Changing a minibinder against an MbtH-like protein

The target was a bacterial MbtH-like domain-containing protein.

Target sequence: MTLTTEPQILWRVLRNCEGRYSMTRATHPIPAGWTPVGDPALRTDCLARIGALWTDMRPLSVQEALA

Starting binder: SNNDEAPVDDPETAIDLIKIAIEALRELGDEKMAKKFEKELERIKALSDEKEKLRELKKLLKQAQDRVIKVIEEMANS

All structures and the effect of every change were predicted by computer rather than measured.

The first variant was D9E+M75A. The binder's loop residue D9 lay against target T24 and H28, hydrogen bonding to H28 and the R25 backbone, while M75 in helix 3 grazed target P59. Put simply, the binder was predicted to stick about as before. The longer E9 kept only the H28 bond and A75 had no lasting contact, so the lost interactions seemed dispensable here. The starting binder remained the working design.

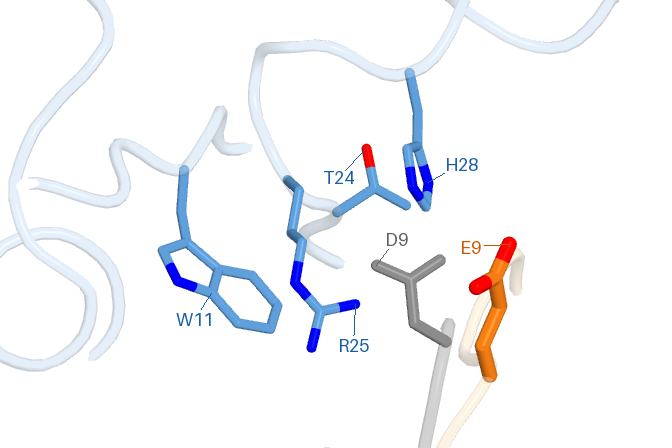
Binder change D9E, with the old side chain gray, the new one orange, and target W11, T24, R25 and H28 blue. Each close-up shows one of several predicted models, with close polar atoms joined by dashes; the text counts only contacts that most of the models share.

A6M replaced a loop alanine that only brushed target S22 and W34. In terms of predicted binding, this was an improvement. M6 packed against target R20 and W34, probably because its long, flexible side chain could cover surface beyond a methyl group's reach. A6M entered the working design.

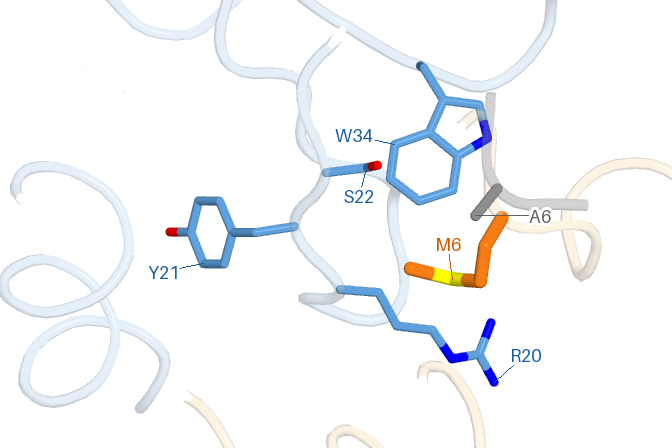
A6M beside target R20, Y21, S22 and W34.

N3M+D4E altered the same loop. N3 had no regular partner, while D4 formed a salt bridge with target R20 but also sat near the like-charged E18. With this pair, the modelled grip was about the same. Neither new residue settled on the target, so losing an attraction may have been offset by losing a repulsion. The pair was not kept.

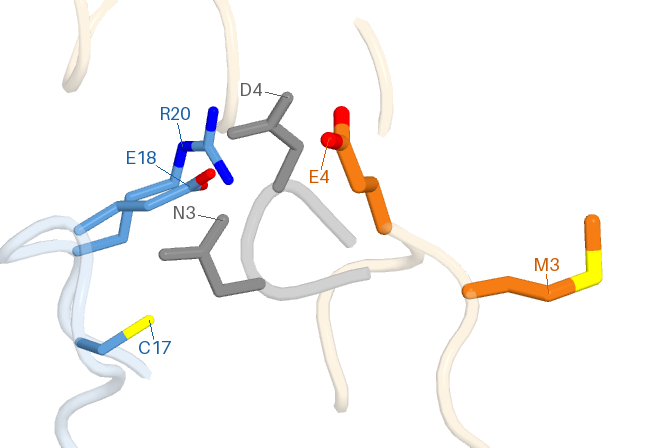
N3M+D4E with target C17, E18 and R20.

E5Y+K62G changed a loop glutamate that skimmed target W34 and a helix 3 lysine that lay against target R20 despite their shared positive charge. The binder was expected to stick much as before, and both changes were set aside. Y5 met target R20 and W34 only lightly, and G62 hardly reached R20. Any relief from repulsion may have been spent on lost packing and glycine's poor fit in a helix.

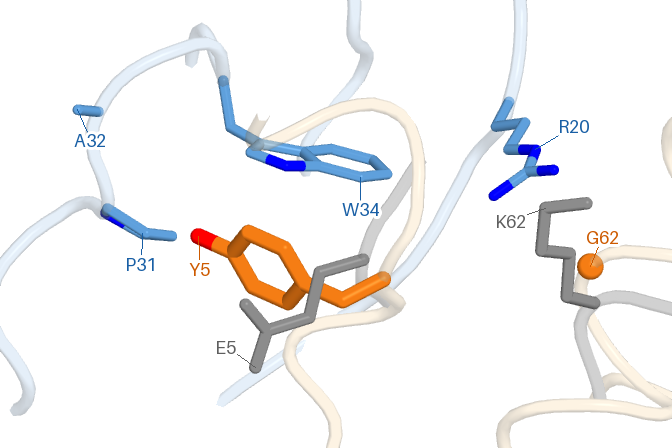
E5Y+K62G with target R20, P31, A32 and W34.

A24N changed a helix 1 alanine that had no consistent target contact in the working design. For computed binding, it was neither a gain nor a loss, and A24 stayed. N24 rested on target W54 and hydrogen bonded to R58. A new hydrogen bond often just replaces one made with water, which could explain the lack of benefit.

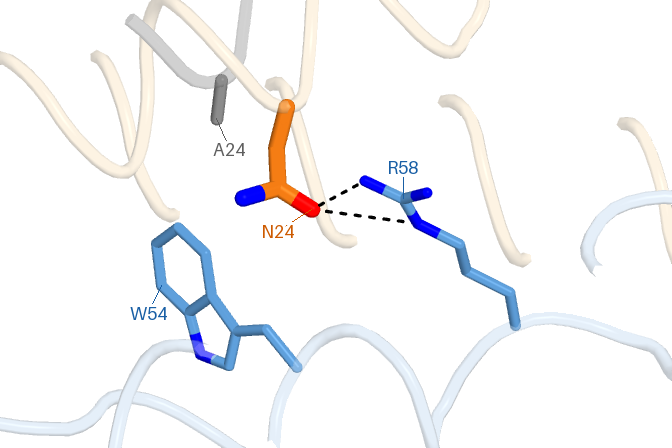
A24N near target W54 and R58.

E73A+M75A shortened two helix 3 residues: E73, which had no stable target partner, and M75, which grazed target L66. With these changes, the binder was predicted to grip about equally well. Neither alanine engaged the target, suggesting that the original side chains had contributed little. The working design was unchanged.

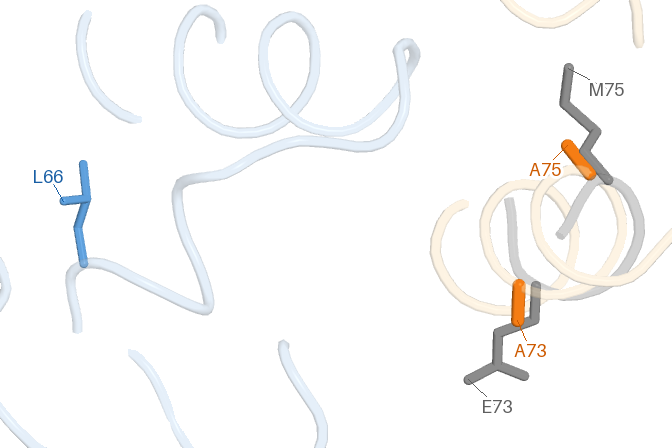
E73A+M75A with target L66.

In L17V+Q65F, the helix 1 leucine had packed against target S22, M23, L47 and I50. The helix 3 glutamine had lain against target R20, Y21 and W54 and hydrogen bonded to the Y21 backbone. Put simply, this variant was predicted to stick less tightly, and it was dropped. The shorter V17 reached only target M23 and I50, while F65 lost both the backbone bond and target W54. Either change could have been responsible.

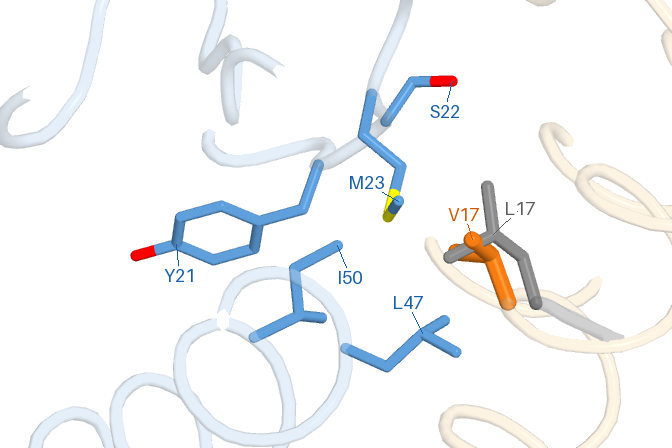
L17V among target Y21, S22, M23, L47 and I50.

P7F+D9H returned to the loop. P7 touched target L14, S22, P31 and W34, with a backbone hydrogen bond to S22, and D9 touched target T24 and H28. In modelled binding, the pair was neither ahead nor behind, and was not adopted. F7 kept the backbone bond and reached target T24 and H28, while H9 bonded to H28 as aspartate had. Preserving those bonds may have mattered more than adding bulk.

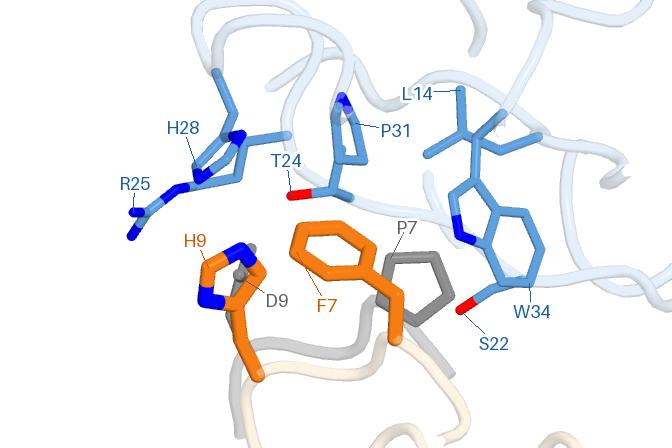
P7F+D9H with target L14, S22, T24, H28, P31 and W34.

P7Y alone replaced that proline, nestled against target L14, S22, P31 and W34. With tyrosine there, the predicted grip was again about the same, so P7 remained. Y7 retained the backbone bond to target S22 and added a hydrogen bond to T24. The site apparently had room for an aromatic ring without rewarding it.

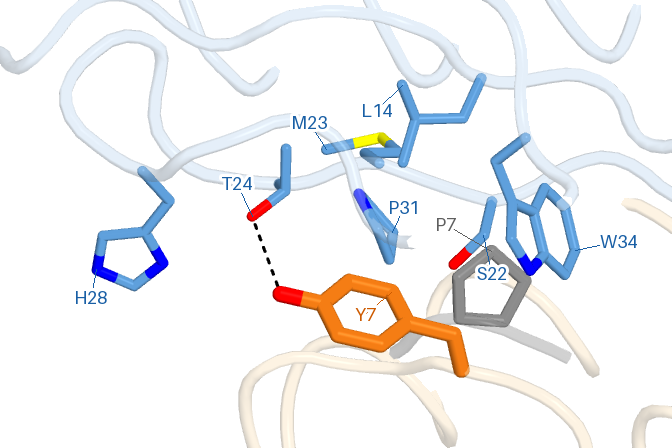
P7Y with target L14, S22, T24, P31 and W34.

Q65M changed only the glutamine that touched target R20, Y21 and W54 and bonded to the Y21 backbone. The binder was computed to stick less tightly, and Q65 was retained. Methionine packed against the same residues but lacked the hydrogen bond. Since F65 had also lost it, the likely lesson was that this stretch of target backbone needed a polar partner such as glutamine's amide.

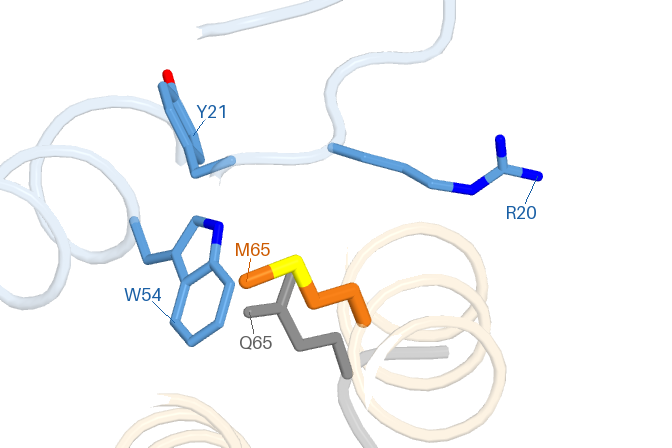
Q65M against target R20, Y21 and W54.

E12W+L17F put aromatic residues in helix 1, where E12 had brushed target R43 and L17 had sat against target S22, M23, L47 and I50. In terms of predicted binding, this was a large step backward, and it was discarded. The W12 backbone bonded to target R43, while F17 lost target M23 and reached Y21 and W54. Binder M6, P7 and D9 each lost some packing, so the added bulk may have disturbed the loop's fit, though neither change was tested alone.

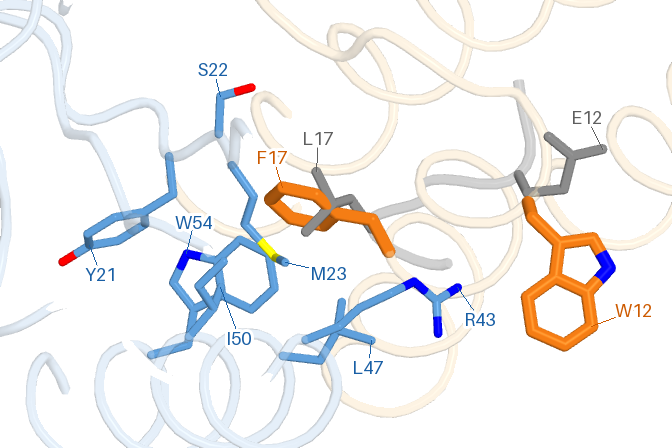
E12W+L17F with target Y21, M23, R43, L47, I50 and W54.

V8Q+T13F replaced a loop valine that lightly met target S22 and M23, and a helix 1 threonine that packed against target W11 and M23 and hydrogen bonded to R43. With this pair, the modelled grip was far worse, and neither change was kept. The binder could not be placed reliably, leaving no contacts to explain the result. Phenylalanine's size and missing hydroxyl were plausible causes, but so was V8Q.

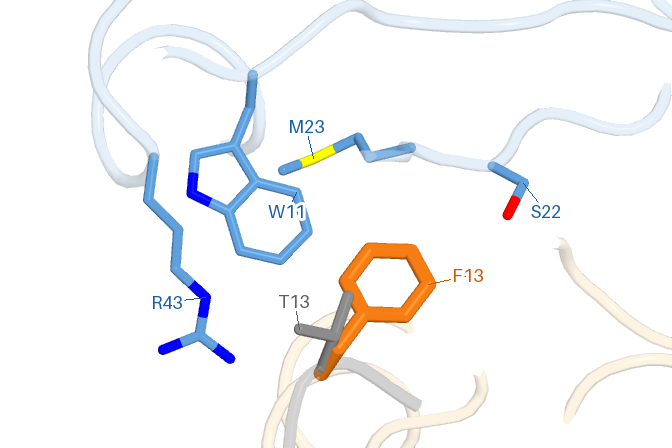
T13F with target W11, S22, M23 and R43.

T13I+A21V changed that threonine, with its bond to target R43, and a helix 1 alanine resting on target W54. Put simply, the binder was predicted to stick much less tightly, and the working design stood. I13 touched target W11, M23 and R43 without the hydrogen bond, and V21 still met W54. Both variants lacking T13 had fared badly, hinting that its hydroxyl mattered, although crowding by V21 could not be excluded.

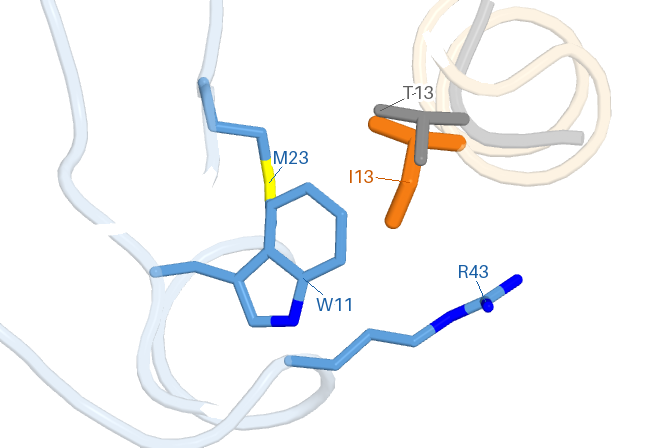
T13I beside target W11, M23 and R43.

M75L swapped the methionine near the end of helix 3 that just reached target L66. For expected binding, it was neither a gain nor a loss, and it was left out. L75 found no steady partner, consistent with a position at the edge of the interface.

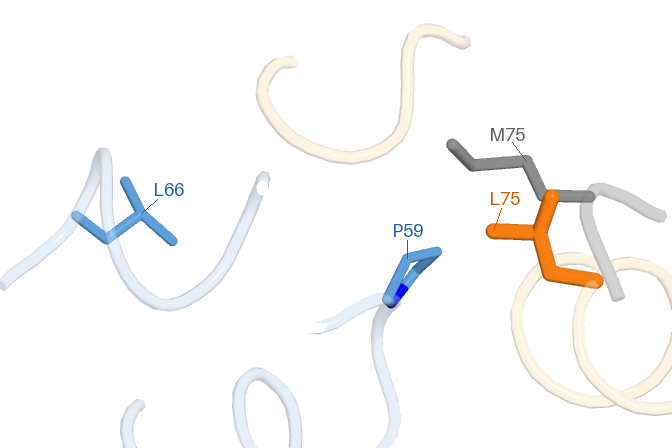
M75L with target P59 and L66.

D9E+V68L lengthened the loop aspartate touching target T24 and H28 and the helix 3 valine touching target W54. With both changes, the binder was predicted to grip better, and they joined the working design. E9 kept aspartate's contacts and added a hydrogen bond to the target's R25 backbone, while L68 stayed on W54. Leucine may have fitted the indole ring better, and it generally favors helices more than valine does. D9E had brought no gain alongside M75A, but neither change was isolated, so the credit belonged to the pair.

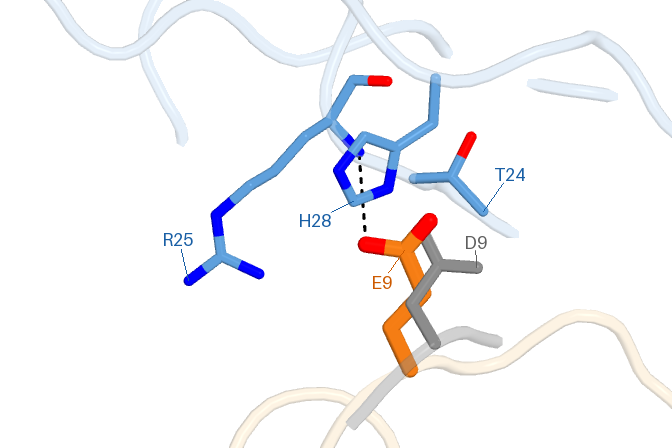
D9E beside target T24, R25 and H28.

R26Y+M75L changed a helix 1 arginine with no lasting target contact, and M75, which now lay against target V62. The binder was predicted to stick about as tightly as the updated working design, and the pair was not taken up. Y26 made no regular contact and L75 still met V62, so the target probably encountered much the same surface.

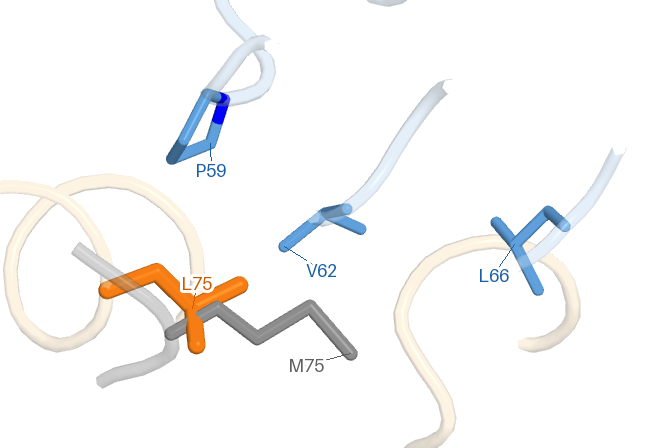
M75L near target P59, V62 and L66.

The best design overall carried A6M+D9E+V68L and was predicted to bind far better than the start, with a confidently modelled interface.

Final binder: SNNDEMPVEDPETAIDLIKIAIEALRELGDEKMAKKFEKELERIKALSDEKEKLRELKKLLKQAQDRLIKVIEEMANS

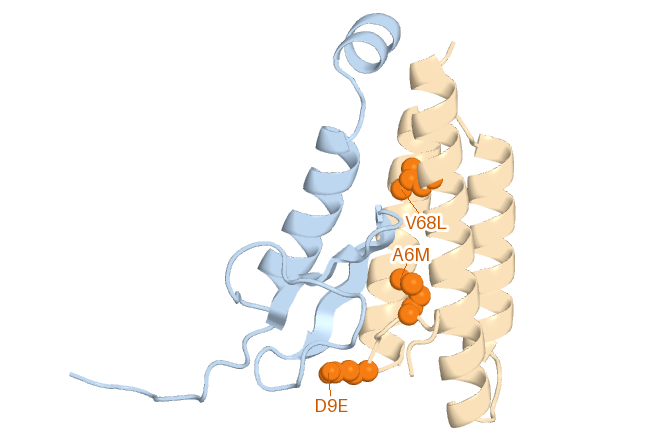
The final complex, with the target pale blue, the binder pale orange, and the side chains changed by A6M+D9E+V68L as orange spheres.

In the binder's loop, the predictions favored a long hydrophobic side chain at position 6 against target R20 and W34, a backbone hydrogen bond from position 7 to target S22, and a partner for target H28 at position 9. In helix 1, they favored a small hydroxyl-bearing residue at 13 for target R43 and leucine at 17 against target M23, L47 and I50, both inferred from paired changes. Binder D16, salt-bridged to target R43, and binder I20, on target L47 and I50, supported this face but were never varied.

In helix 3, the predictions favored glutamine at 65 for the target's Y21 backbone and, together with E9, leucine at 68 on target W54. The binder's I69 and I72 also covered that tryptophan, and its D66 paired with target R20, though none of these was varied. The changes tried at binder positions 3, 4, 5, 7, 24, 26, 62, 73 and 75 offered little. What the predictions suggested avoiding was trading the hydrogen bonds of binder T13 or Q65 for hydrophobic bulk, or making its L17 smaller or larger.